# Reading a designed interface, one change at a time

The target is an Apea-like HEPN domain-containing protein, and the binder is a 73-residue minibinder.

Target sequence: MIIQLVQDIRKALENNLYFVALSSALTLPDICGKAAYPEESSSRRRYISWYDEEIGKYEKNPEDKENMPYLSGEVIYSLRCSLLHEGNPNMNNDSLRADLPIDHFSLVIEKAKPFDIYSDSSSISNFGDKNIREYSMNVRRICMILCNVAESYYKEYKDKFHFNYEILIGMR

Starting binder: EELSEEEIREIIKQVRKFYIIAMNNGFGDPELVKEVIDFLEKYKGNISEVLDIVYKYSKELFKQFIAFLLKIQ

Modelled complex:
């Protein structure tokens, strides 16, 4: 169930278990995308469509004239696939660069801050003929965004979610 | 005075939008502050109900929204 998963992700962040938190949080658009787009057969399109509609469209600065790197649904889906489909948390192949305009993608881990406000950073650097496009993603930031948006989305559209099992906590 | 289901959906969508923008630009972003003030003015007769709605859909969004409102005062 989404509510229990969100609680577990928040608990993982509280205990500085960043990889567990990130890997789990990146599954939230899978769940919400299935609810939002039940007629769409492509899990990739469901994922990206939900993320872009609910989160991604607000990640791009509307005043951006330089087309700065940002966390689009394509970027987040690529990260999810890198972490989940390669069978382990092997980050030596940055598959986020395969079909995306980001040359260097970094994960940033920092301690908890008051009000839980964190920032990502991006840059475009010119070096000779090269444009180097970089994005640094704060792990706490994206996990919290995914949790808070998915939780509220679930409660808004509860009837669209279908789970085939019950989670019984603390029962024997 | 009661909010319609359409208004309820709009409220939570706006609060999610404010939250994501705050996570990008911080609480002090002038355009965000302006949008939140306009939002509060639109619902000024129903602020208690707006806050109940936000809390119902996410305690964490509620906490962040309250923190933001306290910051801009």
């Amino acid at each position: 169930m989404i509510i229990q998963l969100v609680q577990d992700i928040r608990k993982a962040l509280e205990n500085n278990l960043y990889f567990v938190a990130l890997s789990s949080a990146l599954t939230l658009p899978d769940i919400c995308g299935k609810a939002a787009y039940p007629e769409e057969s492509s899990s990739r399109r469901r994922y990206i469509s939900w993320y872009d509609e609910e989160i991604g469209k607000y990640e791009k600065n509307p005043e951006d004239k330089e087309n700065m790197p940002y966390l689009s649904g394509e970027v987040i889906y690529s990260l999810r696939c890198s972490l989940l489909h390669e069978g382990n948390p092997n980050m030596n192949n940055d598959s986020l660069r395969a079909d995306l305009p980001i040359d260097h993608f970094s994960l940033v881990i920092e301690k908890a801050k008051p009000f839980d406000i964190y920032s990502d950073s991006s840059s475009i650097s010119n070096f000779g003929d090269k444009n180097i496009r970089e994005y640094s993603m704060n792990v706490r930031r994206i996990c919290m965004i995914l949790c808070n948006v998915a939780e509220s989305y679930y409660k808004e559209y509860k009837d669209k979610f279908h789970f085939n099992y019950e989670i019984l906590i603390g029962m024997r | 005075e009661e909010l319609s289901e359409e208004e309820i959906r709009e409220i939570i969508k706006q609060v999610r939008k404010f939250y994501i923008i705050a996570m990008n630009n911080g609480f002090g972003d002038p355009e965000l502050v302006k949008e939140v003030i306009d939002f509060l003015e639109k619902y000024k007769g129903n602020i208690s109900e707006v806050l109940d709605i936000v809390y119902k859909y996410s305690k964490e969004l509620f906490k962040q929204f309250i923190a933001f409102l306290l910051k801009i005062q």

Every structure, contact and outcome below is computed by a model; none has been measured in an experiment.

## R9Y

R9 sits on the binder's first helix. Its side chain hydrogen-bonds to the backbone of the target's E156, forms a salt bridge with that same residue, and packs against E156 and Y157. The variant puts tyrosine there. Choose one label for R9Y: beneficial, detrimental, or neutral.

Detrimental, the model predicts, and by a wide margin. It no longer settles on a confident placement for the binder, so there are no new contacts to read. Tyrosine lacks the positive charge that arginine offers E156, which may be part of the reason. The starting design remains the running best.

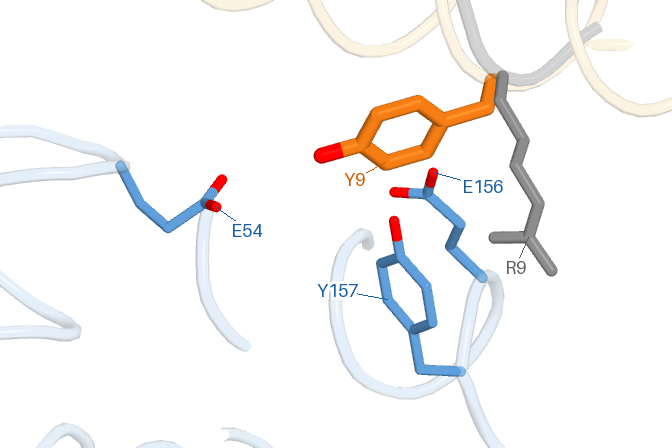
R9Y, with the old side chain in gray, the new one in orange and the target's E54, E156 and Y157 in blue. Here and below, any dashes link polar atoms that lie close in one sampled model; the text follows the consensus of the predictions, so the two can differ.

## I12V, E60Q, A67Y

I12, on helix 1, packs against the target's E156. On helix 4, E60 packs against R10 and A67 against F115. This variant changes all three. Should I expect it to leave binding to the target intact, or change it?

Change it, for the worse, and the predicted drop is large. The binder's placement becomes uncertain again. Tyrosine is far bulkier than alanine and might crowd the spot near F115, but the three changes came together and none can be singled out. The starting design still leads.

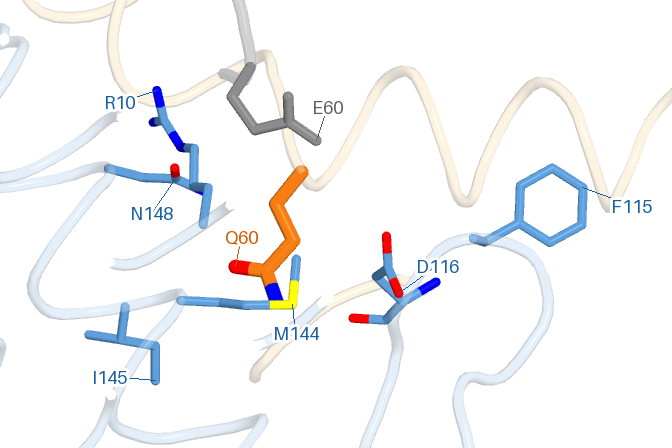
E60Q, shown in the earlier design's pose near the target's R10, F115, D116, M144, I145 and N148.

## R9Y, R16M, E60D

R9Y returns with two companions. R16, on helix 1, forms salt bridges with the target's E54 and E156, hydrogen-bonds to S152 and packs on V149. E60 packs on R10. Rate the trio: helps, hurts, or neutral?

Hurts, and badly, according to the prediction, with no trustworthy pose. R9Y did as poorly alone, so the other two are hard to judge here. Still, methionine carries no charge to offer two glutamates, a plausible handicap. The running best is unchanged.

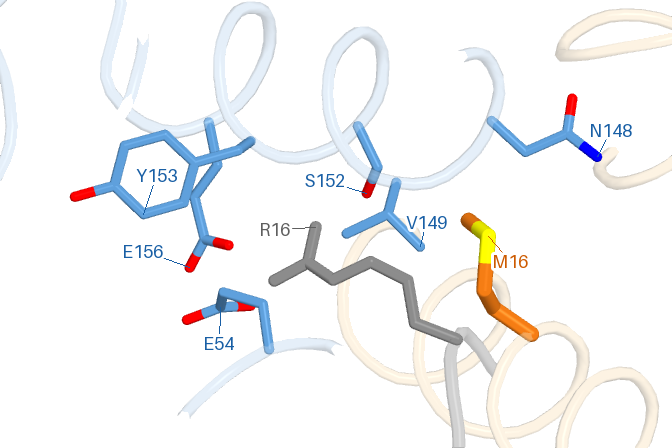
R16M, with the target's E54, N148, V149, S152, Y153 and E156.

## K17R, K56E, Y57L

K17, on helix 1, packs against the target's Y58. On helix 3, K56 hydrogen-bonds to K155 through its own backbone, while Y57 packs on S152, K155 and E156. Would changing all three be a step backward for this binder?

Yes, predicted binding worsens greatly, and the pose is lost. One possible reason is that leucine brings a purely greasy side chain to a polar neighborhood. The variant doesn't separate that from the other changes, and the running best stays put.

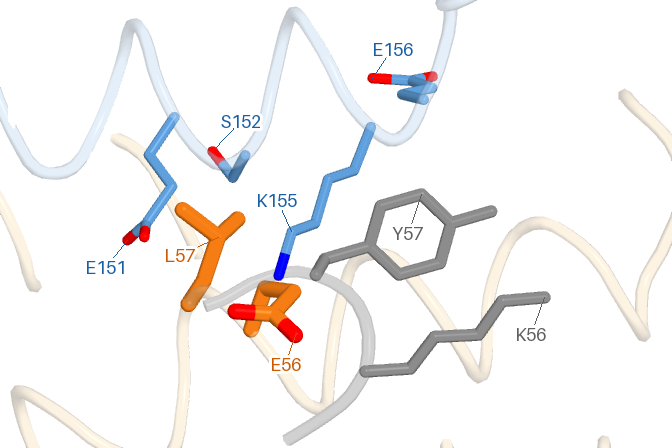
Y57L and K56E, shown in the earlier design's pose beside the target's E151, S152, K155 and E156.

## F27Y

F27 lies in the loop after helix 1 and packs on the target's I117. Tyrosine keeps the aromatic ring and adds a hydroxyl. Could you give a verdict on F27Y: a help, a hindrance, or neither for binding the target?

A hindrance, and a large one by the model's reckoning. This single change leaves the binder without a confident placement. A polar hydroxyl may suit greasy I117 less well, but one small contact hardly explains so big a fall. The starting design holds its place.

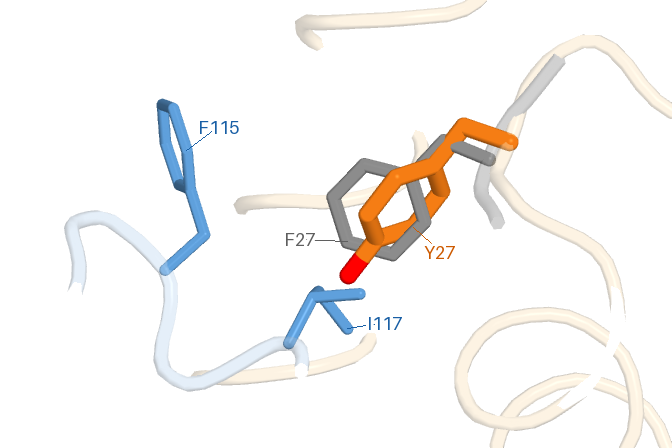
F27Y, shown in the earlier design's pose with the target's F115 and I117.

## I12S

Back to I12 on helix 1, where a greasy side chain packs on the target's charged E156. Here it becomes serine, small and polar. Choose one label for I12S: beneficial, detrimental, or neutral.

Beneficial, by a plain margin in the prediction. S12 itself makes no steady contact with the target. Elsewhere, I20 now packs on I145, E60 packs on D116, and M23 pairs with Y118, backbone to backbone. In exchange, R9 stops packing on Y157, R16 loses its hydrogen bond to S152, and F27 lets go of I117. Perhaps a polar residue is simply more at ease near E156. I12S is carried forward in the new running best.

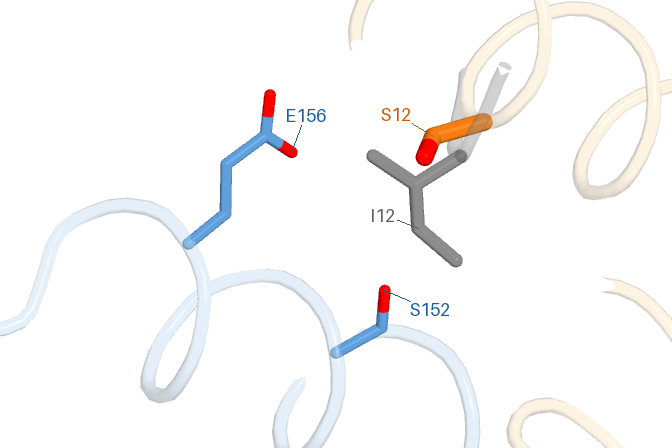
I12S, with the target's S152 and E156.

## K17Y, I21M, N24I

All three sit on helix 1. K17 packs on the target's Y58, and I21 touches it only lightly. N24 hydrogen-bonds to S119 through its backbone and to R141 through its side chain. Should I expect this variant to leave binding intact, or change it?

Change it, for the worse, with a large predicted loss and no dependable pose. Isoleucine's side chain can't hydrogen-bond to R141, which may contribute, though the changes are not tested apart. The I12S design remains the running best.

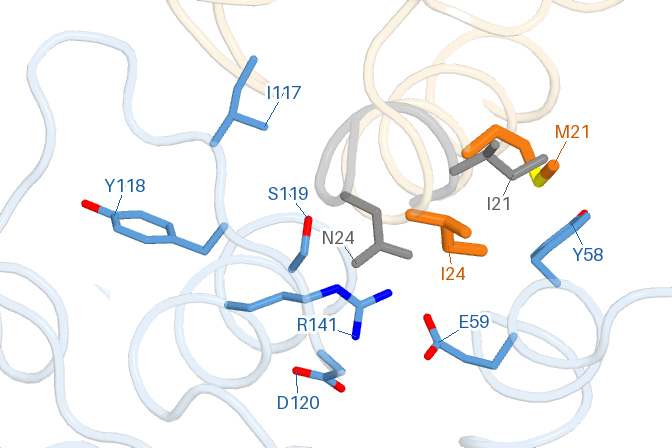
N24I and I21M, with the target's Y58, E59, I117, Y118, S119, D120 and R141.

## R16Q, Y19A, N24D

R16 forms salt bridges with the target's E54 and E156 and packs on E54 and V149. Y19 packs on I145 and N148 and hydrogen-bonds to N148. N24 keeps its bonds to S119 and R141. Rate this helix 1 variant: helps, hurts, or neutral?

Hurts, severely, in the model's estimate, and the pose dissolves. Glutamine, like the earlier methionine, lacks the charge that pairs with E54 and E156. That is a reasonable suspicion, not an isolated cause. Nothing is carried forward.

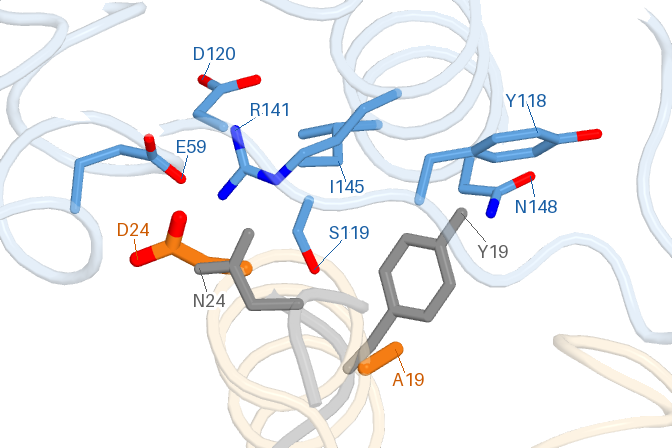
N24D and Y19A, with the target's E59, Y118, S119, D120, R141, I145 and N148.

## E6D, R9H, Y57Q

E6, on helix 1, has no steady contact with the target. R9 packs on E156 and forms a salt bridge with it. Y57, on helix 3, packs on N148 and S152. Would changing these three be a step backward for this binder?

No, a step forward, and a large one as predicted. H9 hydrogen-bonds to and packs on both E156 and Y157. Q57 hydrogen-bonds to S152 and packs on S152 and K155, while D6 still touches nothing steadily. The pose shifts as well: S12 now packs on E156, K13 forms a salt bridge with E53, and R16 regains its bond to S152. M23 gives up its contacts with Y118 and R141, and I20 its packing on I145. Polar side chains that can hydrogen-bond seem to suit this patch, but credit belongs to the set. All three changes join I12S in the new running best.

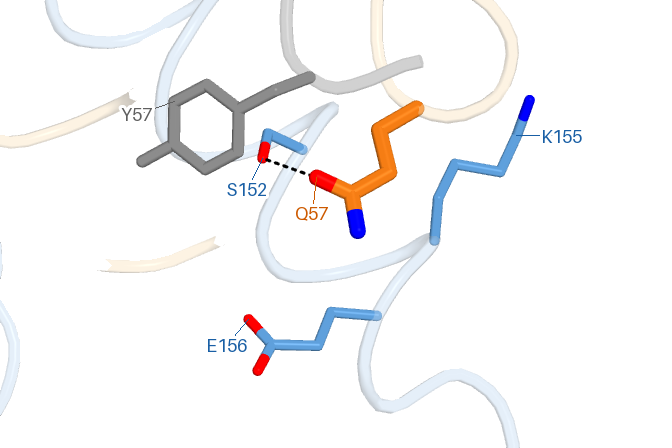
Y57Q, with the old binder laid onto the new pose and the target's S152, K155 and E156.

## Q57K, S58A, Q64K

Q57 hydrogen-bonds to the target's S152 and packs on S152 and K155. Next to it, in a loop, S58 hydrogen-bonds to E151 and packs on it. Q64, on helix 4, grazes F115 and D116. Could you give a verdict on this variant: a help, a hindrance, or neither?

A hindrance, and the predicted decline is steep. K57 and A58 keep only light contacts, and K64 grazes the same residues as before. H9 loses its bond to Y157, M23 its packing on I145, and E60 its packing on R10. Alanine has no side-chain group to hydrogen-bond with E151, one likely weakness among several. The running best stands.

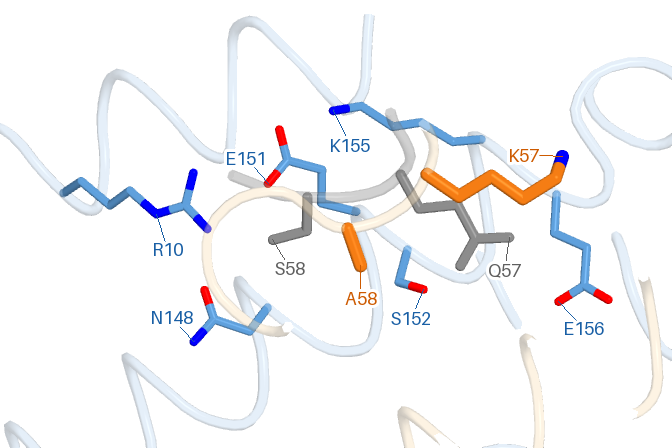
Q57K and S58A, with the target's R10, N148, E151, S152, K155 and E156.

## S58A, E60H, K71R

S58A appears again, still giving up the contacts with the target's E151. E60 packs on R10, and K71, also on helix 4, has no steady contact. Choose one label for this variant: beneficial, detrimental, or neutral.

Detrimental, with a large predicted loss and no confident pose. Losing the serine's hydrogen bond may matter here too, though E60H could equally be involved. The running best is kept.

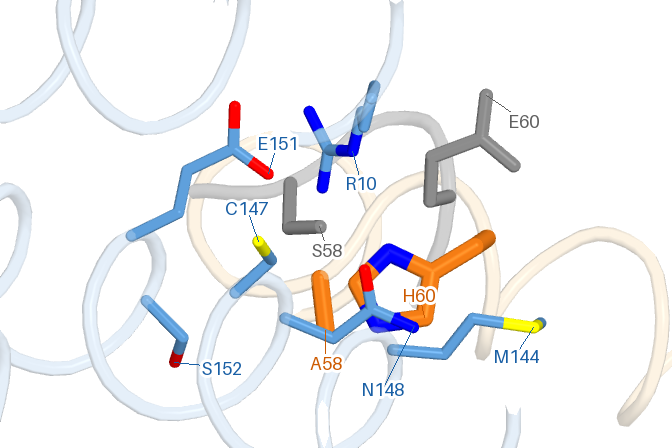
E60H and S58A, shown in the earlier design's pose with the target's R10, M144, C147, N148, E151 and S152.

## R16D, N24D, S58F

R16 forms salt bridges with the target's E54 and E156, hydrogen-bonds to S152, and packs on V149, S152 and Y153. N24's side chain hydrogen-bonds to E59, R141 and the backbone of Y58. S58 holds E151. Should I expect this variant to leave binding intact, or change it?

Change it, for the worse, and by a great deal in the prediction, which finds no reliable pose. Aspartate would set a negative charge near two glutamates, a probable source of repulsion. The other changes may add to the damage. The running best is untouched.

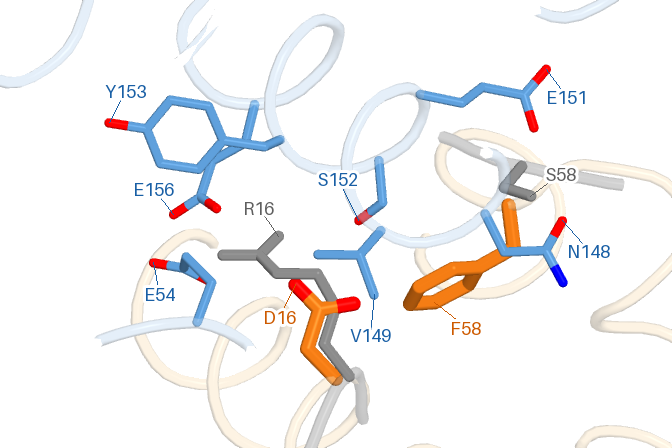
R16D and S58F, shown in the earlier design's pose with the target's E54, N148, V149, E151, S152, Y153 and E156.

## S58Q

Now S58 changes alone. Serine hydrogen-bonds to the target's E151 and packs on it; glutamine is longer but still polar. Rate S58Q: helps, hurts, or neutral?

Hurts, and the model expects a large effect. Yet Q58 hydrogen-bonds to both N148 and E151 and packs on N148, E151 and S152. The one listed loss is E60's packing on R10. Glutamine's extra size may be poorly tolerated, but the contacts don't really explain the result. S58 stays.

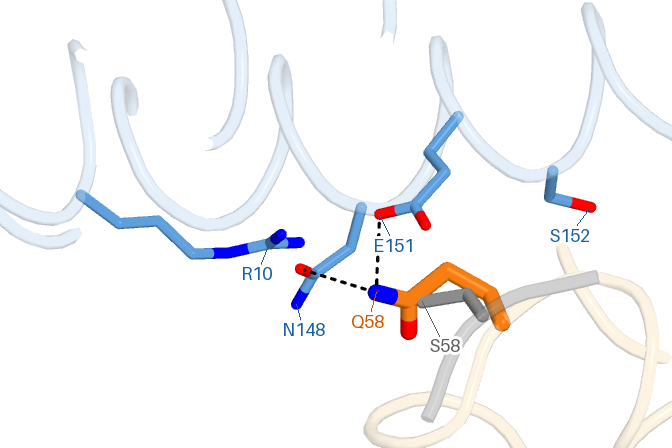
S58Q, with the target's R10, N148, E151 and S152.

## I21L, S58N, L61Y

I21 packs on the target's Y58, S58 holds E151, and L61, on helix 4, brushes S152. Would this variant be a step backward for the binder?

Yes, binding worsens markedly in the prediction. L21 only grazes Y58. N58 and Y61 both hydrogen-bond to the backbone of N148 and pack on N148, with Y61 also reaching S152. M23 gains packing on R141, but N58 loses E151, H9 its bond to Y157, and Q57 its packing on K155. The new contacts evidently don't compensate, and the list doesn't show why. The running best is unchanged.

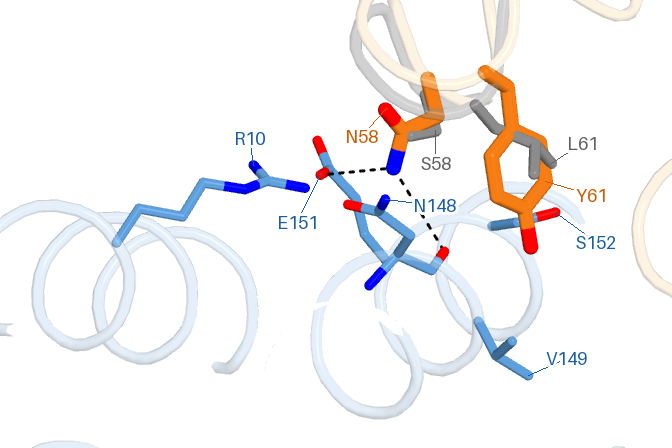
S58N and L61Y, with the target's R10, N148, V149, E151 and S152.

## S58N

The same asparagine is now tried by itself, in place of the serine that hydrogen-bonds to and packs on the target's E151. Could you give a verdict on S58N: a help, a hindrance, or neither?

A hindrance, again a large one by prediction. N58 keeps a hydrogen bond to E151 and adds one to the backbone of N148, while E60 loses its packing on R10. Asparagine is bulkier than serine, which may count against it, but the contacts alone don't account for the drop. The running best keeps its serine.

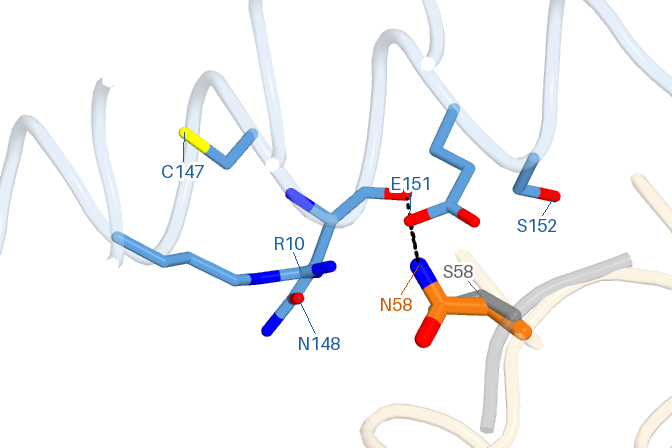
S58N, with the target's R10, C147, N148, E151 and S152.

## The best design

The overall best is the starting binder with E6D, R9H, I12S and Y57Q. It is predicted to be far better than the start, with a confident interface.

Final binder: EELSEDEIHEISKQVRKFYIIAMNNGFGDPELVKEVIDFLEKYKGNISEVLDIVYKQSKELFKQFIAFLLKIQ

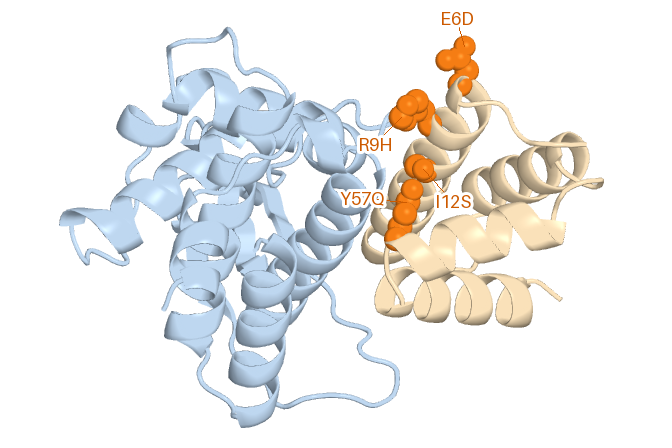
The whole final complex, with the target in pale blue, the binder in pale orange, and the side chains that differ from the start as orange spheres.

## What this target wants from a binder

The predictions favor a first helix that answers the target's acidic residues. At position 16, arginine pairs with E54 and E156; methionine, glutamine and aspartate all appeared in much worse variants, though never alone. K13 adds salt bridges to E53 and E54. Position 9 accepts histidine in the best design, whereas tyrosine alone fared badly, so the ability to hydrogen-bond is not enough to predict success there.

Near E156, position 12 favors small, polar serine over isoleucine. Position 57 seems to want a polar, uncharged side chain such as glutamine, but that rests on changes made in groups.

The same helix also needs its greasy and aromatic contacts: I20 on I55, Y58 and V149, and Y19 on I145 and N148. N24, which bonds to E59 and R141, is best left alone, since its replacements came only in failing groups.

Position 58 gives the firmest warning. Asparagine and glutamine each did much worse alone, even while keeping a bond to E151, so the predictions favor serine and caution against judging a change by its contact count. F27 also looks sensitive, even to one added hydroxyl.